The target is a bacterial acylphosphatase, with this sequence: MTTWRWVVEGRVQGVGFRYFTTHAARSLGLRGWVRNRADGTVEIEVTGDASAVARLRLRVEMGPPGAHVSRIEEEALNRQPLDPLTGQPVGEGFGTIR

The starting binder is an antibody Fv, made of heavy (HC) and light (LC) variable domains: VH: QVQLQQPGAELVKPGASVKLSCKASGYIFDDYVMHWVKQRPGRGLEWIGRIIPEFGATKYNEKFKSKATLTVDKPSSTAYMQLSSLTSEDSAVYYCARLNIYPLFSIDYWGQGTTVTVSS VL: QAVVTQESALTTSPGETVTLTCRSSTGAIKTSNRVNWVQEKPDHLFTGLIGGYGSRVPGVPARFSGSLIGNKAALTITGAQTEDEAIYFCALYIVNRTVFGGGTKLTVL

Folding the sequences together gives this model.
């Protein structure tokens, strides 16, 4: 089990990135969330099996059609994913949040 | 134990094509990225491109975009690179190399290389 | 069109500390460039040394360490040994591409 926070830079909002990420993460059995940030980036916190997290990382780097990923900032977390609005652990599954 | 097996040598004629193989063993092929790298004597290493085996997704160095085609055969855990329209500039040693994204983001294992000689 | 530059050659002696550097034409090297260090020994024997998150590949001796210093990436060999005579490449991840440096030939006398 491993937990990561990613901040995705580039042309990544308004191109279906959150839906793409949510769909991929659910198919891989991962828990966490994805959101758009006000600075134009997409932020992700994800936890799960190390192999599955690595596969999601590769999909995020590729991005959906119409996206252009220029940089991904990464941070390994010593905690589970937390809802950025409430500070509470997220439930099971993977979802888009505001 | 991770192994990337490449044929030792290929002798080919100018203008022909060659398909180089890289057979992976000792790990789950779909979990890693495969890179291809060219080495000529005294010229260091040139990145050709990479393929993500699970999706067949490729990226190429622009210099090699019309020269190289990367594919995989997932059932046999084998990566391939086809080089087309061979010239003497294509004579080199070609490596496959595995990228381990997590936890190290490391190009950790390399094949022994295939020496391609283009001779008239 | 990023160009990655390394010293062409360095000489050291057993027991000494030597630092190899790697510089990018696109600007300061950052953690997002996921700098890798790779060793080439005779007969095209390549092995990974340092991964893009800064850790040694399993099995690599503790005398090897990677760091970012100023605008450059650095590979430091603390207490060089004769078997460390090799060619060392850095590789940078730049968006969708990997760019190798020209390699540093390290001689240990």
């Amino acid at each position: 089990m491993t937990t990561w926070r990613w901040v995705v830079e580039g042309r990544v909002q308004g191109v279906g990135f959150r839906y793409f990420t949510t769909h991929a993460a659910r198919s891989l059995g991962l828990r966490g969330w994805v959101r758009n940030r006000a600075d134009g980036t997409v932020e992700i916190e994800v936890t799960g099996d190390a192999s599955a997290v690595a596969r999601l990382r590769l999909r995020v780097e590729m991005g959906p059609p119409g996206a252009h990923v220029s940089r991904i900032e990464e941070e390994a977390l010593n905690r589970q994913p937390l809802d950025p609005l409430t500070g509470q652990p997220v439930g099971e599954g993977f979802g888009t949040i505001r | 134990q991770v192994q990337l097996q490449q044929p030792g040598a290929e002798l080919v004629k100018p203008g022909a094509s060659v398909k180089l193989s890289c057979k992976a063993s000792g790990y789950i092929f779909d979990d890693y990225v495969m890179h291809w790298v060219k080495q000529r004597p005294g010229r260091g290493l040139e990145w050709i491109g990479r393929i993500i085996p699970e999706f067949g997704a490729t990226k190429y160095n622009e210099k090699f975009k019309s020269k190289a085609t990367l594919t995989v055969d997932k059932p046999s855990s084998t990566a391939y690179m086809q080089l087309s329209s061979l010239t003497s500039e294509d004579s080199a040693v070609y490596y496959c190399a595995r990228l381990n994204i997590y936890p190290l983001f490391s190009i950790d294992y390399w094949g022994q290389g295939t020496t391609v000689t283009v001779s008239s | 069109q990023a160009v990655v530059t390394q010293e062409s050659a360095l000489t050291t002696s057993p027991g000494e500390t030597v630092t190899l550097t790697c510089r990018s034409s696109t600007g300061a090297i950052k953690t997002s460039n996921r700098v890798n260090w790779v060793q080439e020994k005779p007969d095209h024997l390549f092995t990974g040394l340092i991964g893009g998150y800064g850790s040694r590949v399993p099995g690599v001796p503790a005398r090897f360490s990677g760091s970012l210093i100023g605008n450059k990436a650095a590979l430091t060999i603390t207490g060089a040994q004769t078997e460390d005579e090799a060619i060392y490449f850095c590789a940078l991840y730049i968006v969708n591409r990997t760019v190798f440096g020209g390699g540093t030939k390290l001689t240990v006398l």

The site spans a target helix, from about S51 to M62, and a neighboring stretch from V69 to E74, with W4 alongside. Nonpolar side chains such as A54 and L58 sit among charged ones such as R55, R57, E61 and E74. Numbering runs sequentially along each chain, not by an antibody scheme. Binder residues carry HC or LC, and unprefixed residues are the target's.

All structures and binding effects here are computed, not measured in a lab. Each design is built on and compared with the reference, the best design so far, which is initially the starting Fv.

The predicted effect of HC I101->D and LC S32->F on binding is strongly negative. In the reference, HC I101 in CDR-H3 rests against A54 and L58, while LC S32 in CDR-L1 hydrogen-bonds to R71. The new design has no reliable pose, so its contacts are unknown. Burying a charge against nonpolar residues is a plausible cost, as is replacing a small hydrogen-bonding residue with a bulky ring.

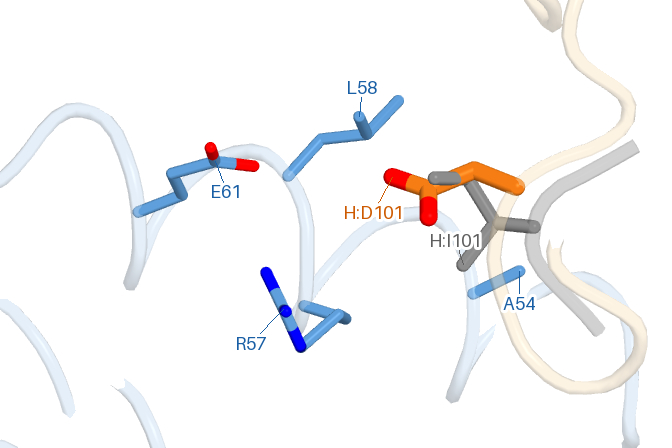
HC I101->D near target A54, R57, L58 and E61, with the old side chain gray, the new one orange and target residues blue. In every panel, a dashed line is a polar contact in that particular model; the discussion ignores those that don't recur across predictions.

Modelling HC I52->V with HC Y102->F suggests poorer binding. Both keep their partners: the CDR-H2 valine still touches L58, and the phenylalanine still meets W4 and A54. Nearby, HC F55 picks up M62, but HC V33 loses L58. Looser packing around L58 may be responsible, though the two changes can't be separated.

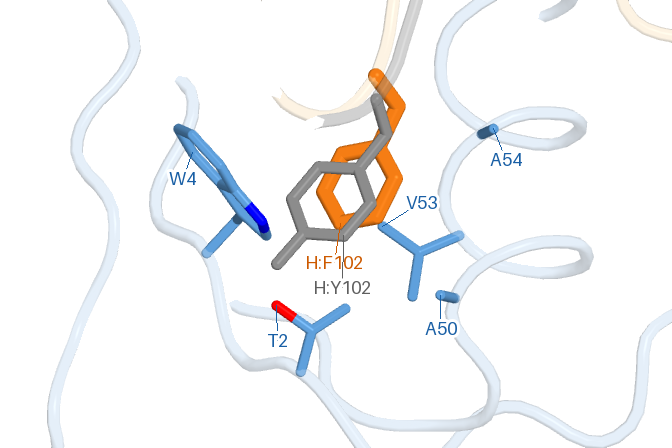
HC Y102->F beside target W4, A50, V53 and A54.

Swapping in LC S32->G and LC R34->G is expected to leave a much weaker binder, and no dependable pose emerges. Despite lying near the like-charged R57, LC R34 in the reference forms a salt bridge with E74 and a hydrogen bond to the I72 backbone. Glycines can supply neither these side-chain links nor the serine's bond to R71, and they may also loosen CDR-L1.

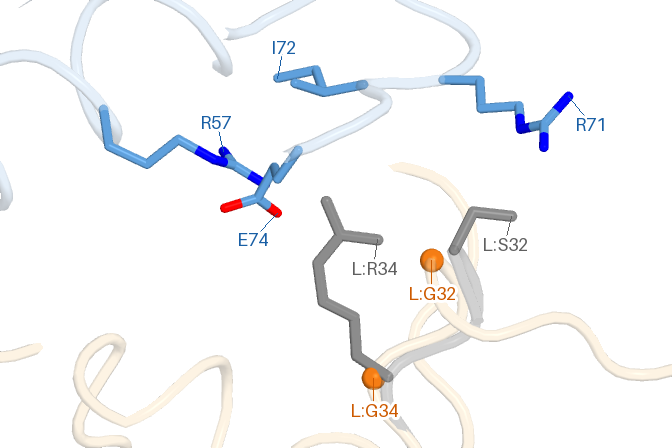
LC R34->G and LC S32->G laid onto the reference pose, near target R57, R71, I72 and E74.

The combination of HC D31->L, HC F55->Y, LC V95->I and LC N96->D is a large predicted loss for binding. Its placement is uncertain, leaving only the old contacts as clues. Leucine cannot keep the salt bridge from HC D31 to R55, and LC N96, which grazes E61, becomes an acid near an acid. The other two changes add bulk where the reference meets R59 and S70.

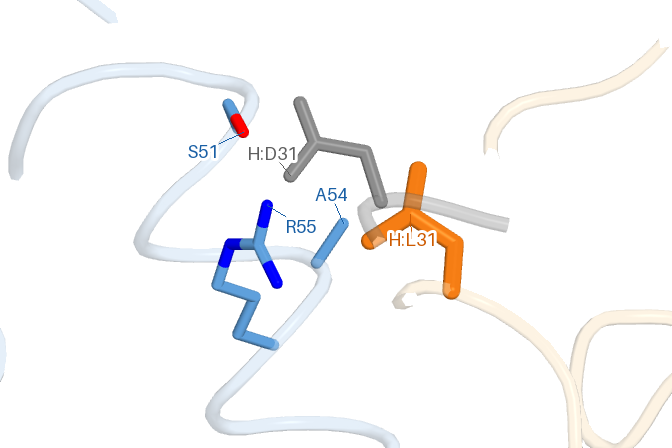
HC D31->L next to target S51, A54 and R55.

With HC F105->Y and LC V95->S, predicted binding suffers. HC F105 has no stable target contact at this stage, while LC V95 in CDR-L3 leans on S70. Both changes make a nonpolar side chain more polar, but without a trustworthy pose the contacts offer little explanation.

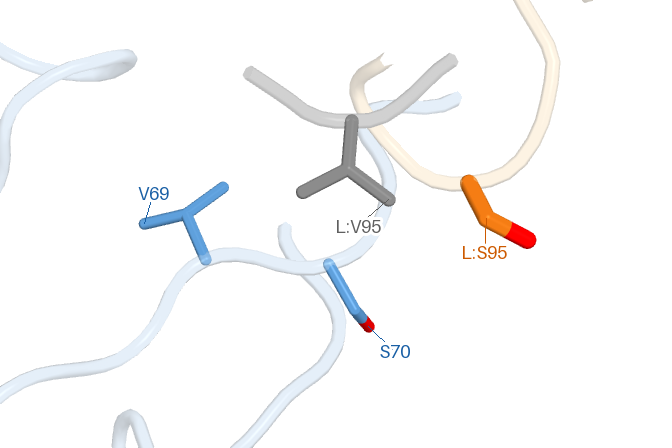
LC V95->S near target V69 and S70.

The computed effect of HC I28->A and HC F55->S on binding is about neutral. HC I28 only brushes R55, so alanine gives up little. Where HC F55 lies against R59, the serine touches M62 instead. HC E54 also loses its packing with R55, and LC Y93 its packing with E61. The ring at HC 55 appears dispensable here, and the reference stays as it is.

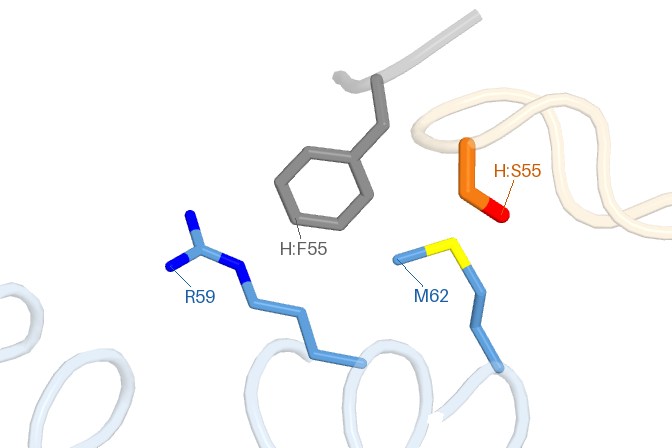
HC F55->S with target R59 and M62.

Evaluating HC D30->E, HC Y102->N, HC F105->L and LC S32->P together suggests poorer binding, with no convincing pose. Asparagine lacks the broad ring that HC Y102 sets against W4 and A54, and proline cannot make the hydrogen bond from LC S32 to R71. These seem likelier costs than the changes at HC D30 and HC F105, which have little or no target contact.

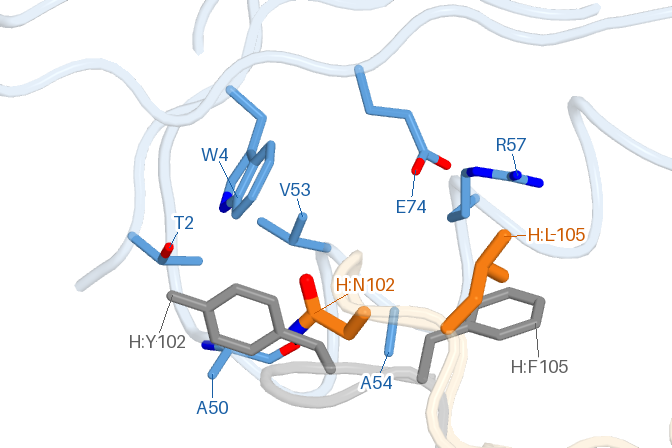
HC Y102->N and HC F105->L among target W4, A54, R57 and E74.

Introducing HC V33->L and LC Y53->A is predicted to give a far weaker binder, one that cannot be placed with confidence. HC V33 in CDR-H1 already reaches L58, so a longer side chain may crowd it. LC Y53 in CDR-L2 lies against W4 and hydrogen-bonds to E74, and alanine has neither the ring nor the hydroxyl for those jobs.

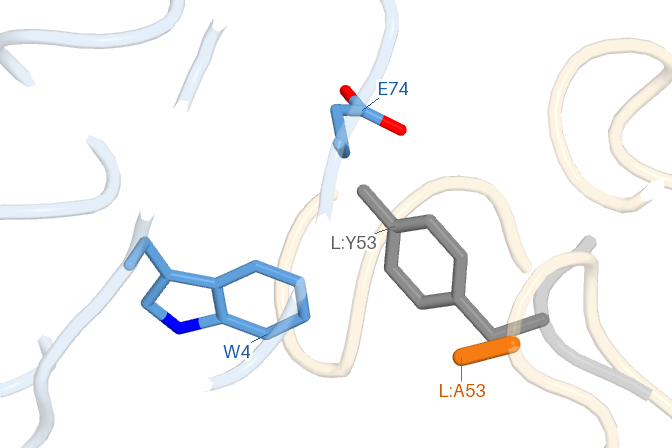
LC Y53->A beside target W4 and E74.

The set of HC I28->T, HC D30->T, HC P103->L and LC Y93->G is a predicted gain for binding, and all four changes enter the reference. None of the new residues holds a steady contact. The first two give up glancing contacts with R55, and the glycine gives up a hydrogen bond and packing with E61.

The pose shifts, however. HC Y102 leaves W4, settles against S51 and hydrogen-bonds to R55, while HC F55 reaches M62. HC E54 and LC R34 lose packing with R55 and E74, respectively, but keep their salt bridges. The benefit may come from this reseating, and no single change can be credited.

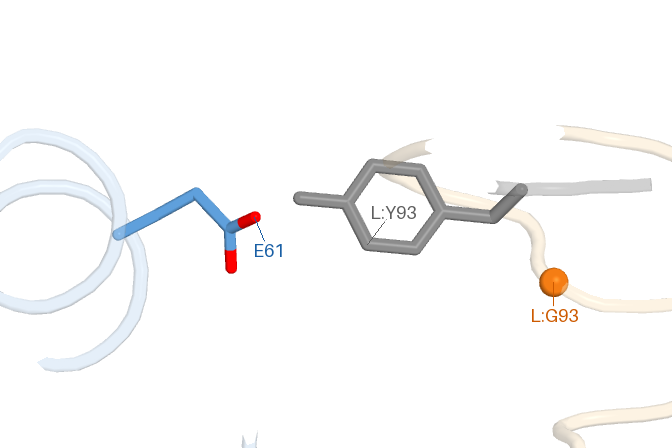
LC Y93->G near target E61.

Under HC I101->G and LC R34->G, computed binding falls sharply and the pose becomes unreliable. In the new reference, HC I101 still covers A54 and L58, and LC R34 still pairs with E74. Removing both side chains probably costs one anchor on the helix and another on the strand.

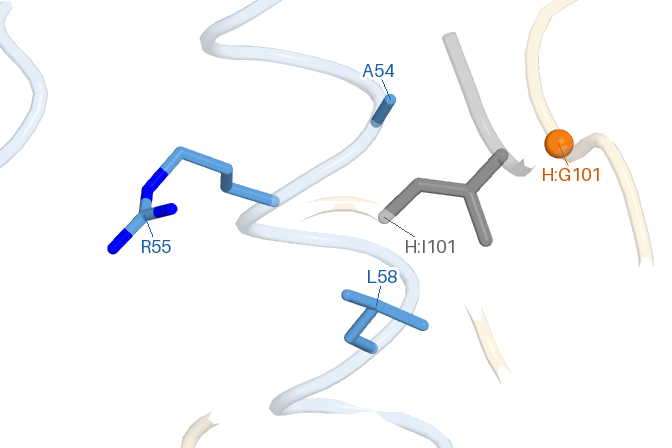
HC I101->G facing target A54, R55 and L58.

The modelled effect of HC I101->L, LC S32->G, LC R34->Y and LC G93->R on binding is strongly negative. No pose is well supported. Leucine alters the shape presented to A54 and L58, and arginine adds a long charged chain where glycine makes no steady contact. E74 stands to lose both its salt bridge from LC R34 and its contact with LC S32, which now rests against it.

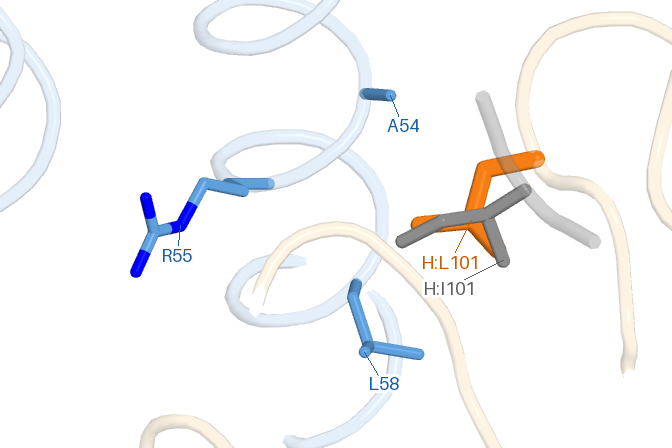
HC I101->L near target A54, R55 and L58.

Modelling HC I52->L with HC I101->L suggests much poorer binding, and here the contacts can be read. Both leucines still touch L58, but HC L101 trades A54 for R57. HC V33 loses L58, and LC V95 loses its contact with E61. Leucine and isoleucine have the same atoms and differ in where they branch, so the inference is that this patch is sensitive to shape as well as hydrophobicity.

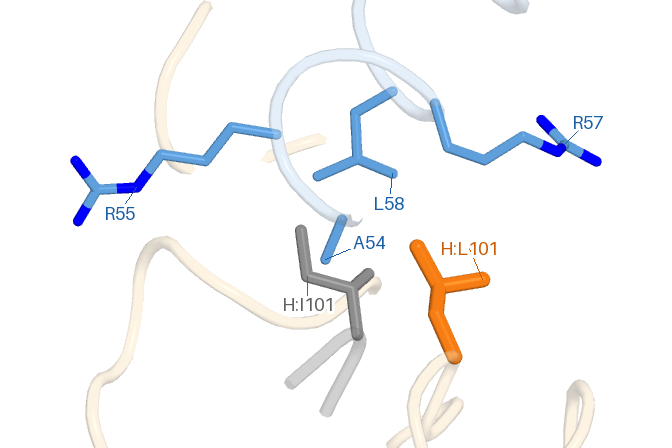
HC I101->L with target A54, R55, R57 and L58.

Swapping in LC R34->N and LC N96->R is expected to make the Fv a much weaker binder. The asparagine keeps a hydrogen bond to E74 in place of the salt bridge. The arginine turns LC N96's hydrogen bond with E61 into a salt bridge, and also reaches the S70 backbone and R71. But the pose moves: LC Y53 loses both W4 and its bond to E74, and HC Y102 loses its bond to R55. Attractive local contacts apparently fail to repay the disruption elsewhere.

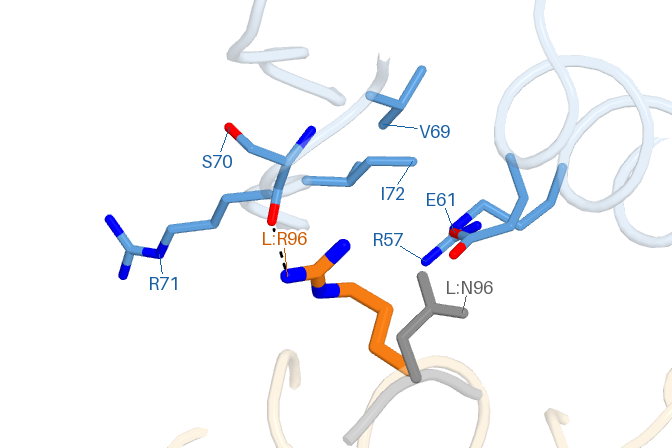
LC N96->R among target E61, V69, S70 and R71.

The pair HC I52->R and LC Y53->F is a large computed loss for binding, with no credible pose. Arginine puts a long, charged side chain where isoleucine meets the nonpolar L58. Phenylalanine keeps a ring for W4 but lacks the hydroxyl that bonds to E74. Either could account for the result.

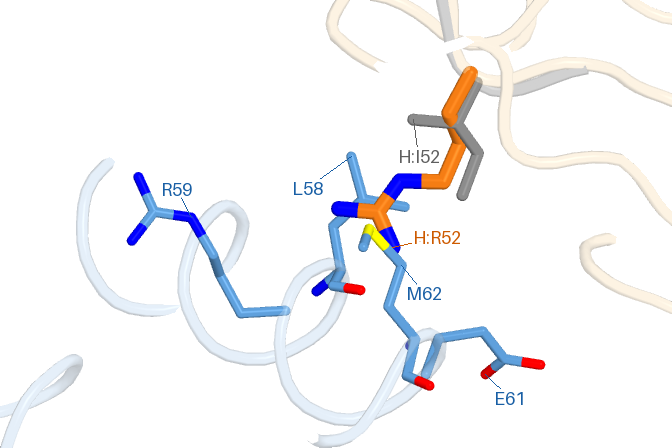
HC I52->R laid onto the reference pose, near target L58, R59, E61 and M62.

With HC I52->T, HC I101->G, HC F105->Y and LC R34->Y, predicted binding suffers badly, and the position of the Fv is in doubt. The first two changes take nonpolar surface away from L58, and the last removes the charge that pairs with E74. HC F105, which now lies against R57, gains a hydroxyl whose own effect is unknown.

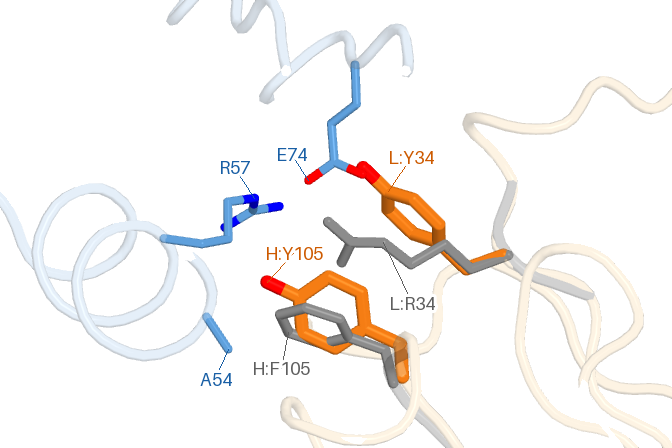
HC F105->Y and LC R34->Y laid onto the reference pose, near target A54, R57 and E74.

The predicted effect of HC Y102->F and LC N96->G on binding is positive, and both are carried forward. The phenylalanine keeps the ring's contacts with S51, A54 and R55 but drops the hydrogen bond to R55. The glycine bonds to E61 through its backbone. LC V95 moves from E61 to V69 and S70, LC K30 gains a salt bridge with E73, and HC E54 loses its bridge to R55.

Glycine may let CDR-L3 settle closer to the strand. HC Y102->F also appeared in a design that fared worse, but with a different partner change and pose, so its own contribution is unresolved.

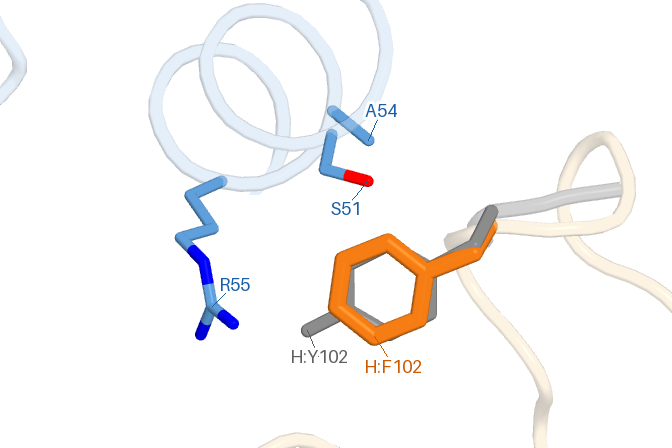
HC Y102->F beside target S51, A54 and R55.

Evaluating LC V57->I with LC G93->Y suggests better binding, and this design becomes the reference. LC 57 makes no steady target contact before or after. The restored tyrosine lies against E61 and hydrogen-bonds to it, while LC V95 regains E61, HC I52 adds M62 and HC F105 adds L58. The tyrosine is the likelier contributor, though it isn't tested alone. Its earlier removal may simply have ridden along with helpful changes.

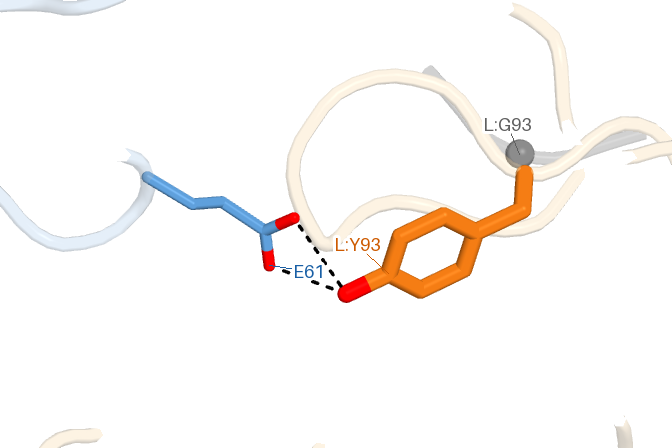
LC G93->Y next to target E61.

Introducing HC I101->L, LC S32->R, LC Y53->H and LC Y93->F is predicted to leave a far weaker binder, without a reliable pose. HC I101 now fits against A54, R55 and L58, and leucine again alters that shape. Arginine could pair with E74 but is much bulkier than the serine resting there. The other changes remove the tyrosine hydroxyls that bond to E74 and E61.

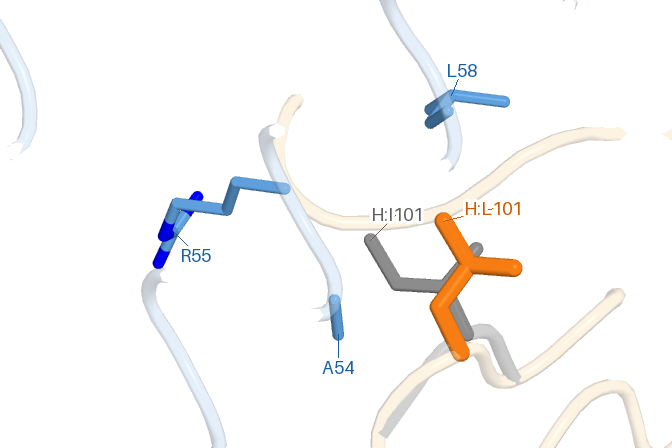
HC I101->L laid onto the reference pose, near target A54, R55 and L58.

The best design overall carries HC I28->T, HC D30->T, HC Y102->F, HC P103->L, LC V57->I and LC N96->G, with LC Y93 back as it began. It has a confidently modelled interface and is predicted to bind far better than the starting Fv.

Its sequence is: VH: QVQLQQPGAELVKPGASVKLSCKASGYTFTDYVMHWVKQRPGRGLEWIGRIIPEFGATKYNEKFKSKATLTVDKPSSTAYMQLSSLTSEDSAVYYCARLNIFLLFSIDYWGQGTTVTVSS VL: QAVVTQESALTTSPGETVTLTCRSSTGAIKTSNRVNWVQEKPDHLFTGLIGGYGSRIPGVPARFSGSLIGNKAALTITGAQTEDEAIYFCALYIVGRTVFGGGTKLTVL

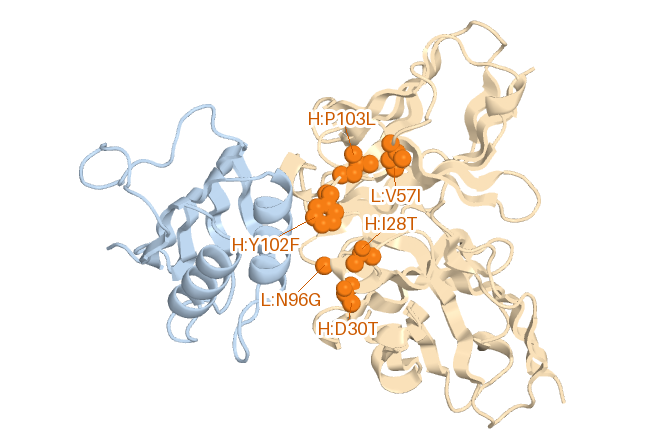
The final complex, with the target pale blue, the binder pale orange and side chains that differ from the start as orange spheres.

For this target, the predictions favor a closely fitted nonpolar cluster around L58, formed by HC V33, HC I52, HC I101 and HC F105. Every design that replaces either isoleucine fares worse, even with leucine. An aromatic ring at HC 102 covers S51, A54 and R55, while HC F55 reaches R59 and M62 but seems more replaceable.

Around that cluster, they favor matched polar partners: HC D31 for R55, HC E54 for R59, LC K30 for E73 and LC R34 for E74. Tyrosines suit LC 53 and LC 93, where a ring supplies packing and a hydroxyl bonds to E74 or E61. The preferred design also has a small serine at LC 32, valine at LC 95 against V69 to R71, and glycine at LC 96.

The predictions argue against putting charge or cavities beside L58, stripping E74 of its partners, and adding a salt bridge at the expense of the surrounding fit. Since every design changes several residues, these preferences are firmer as a pattern than as verdicts on single positions.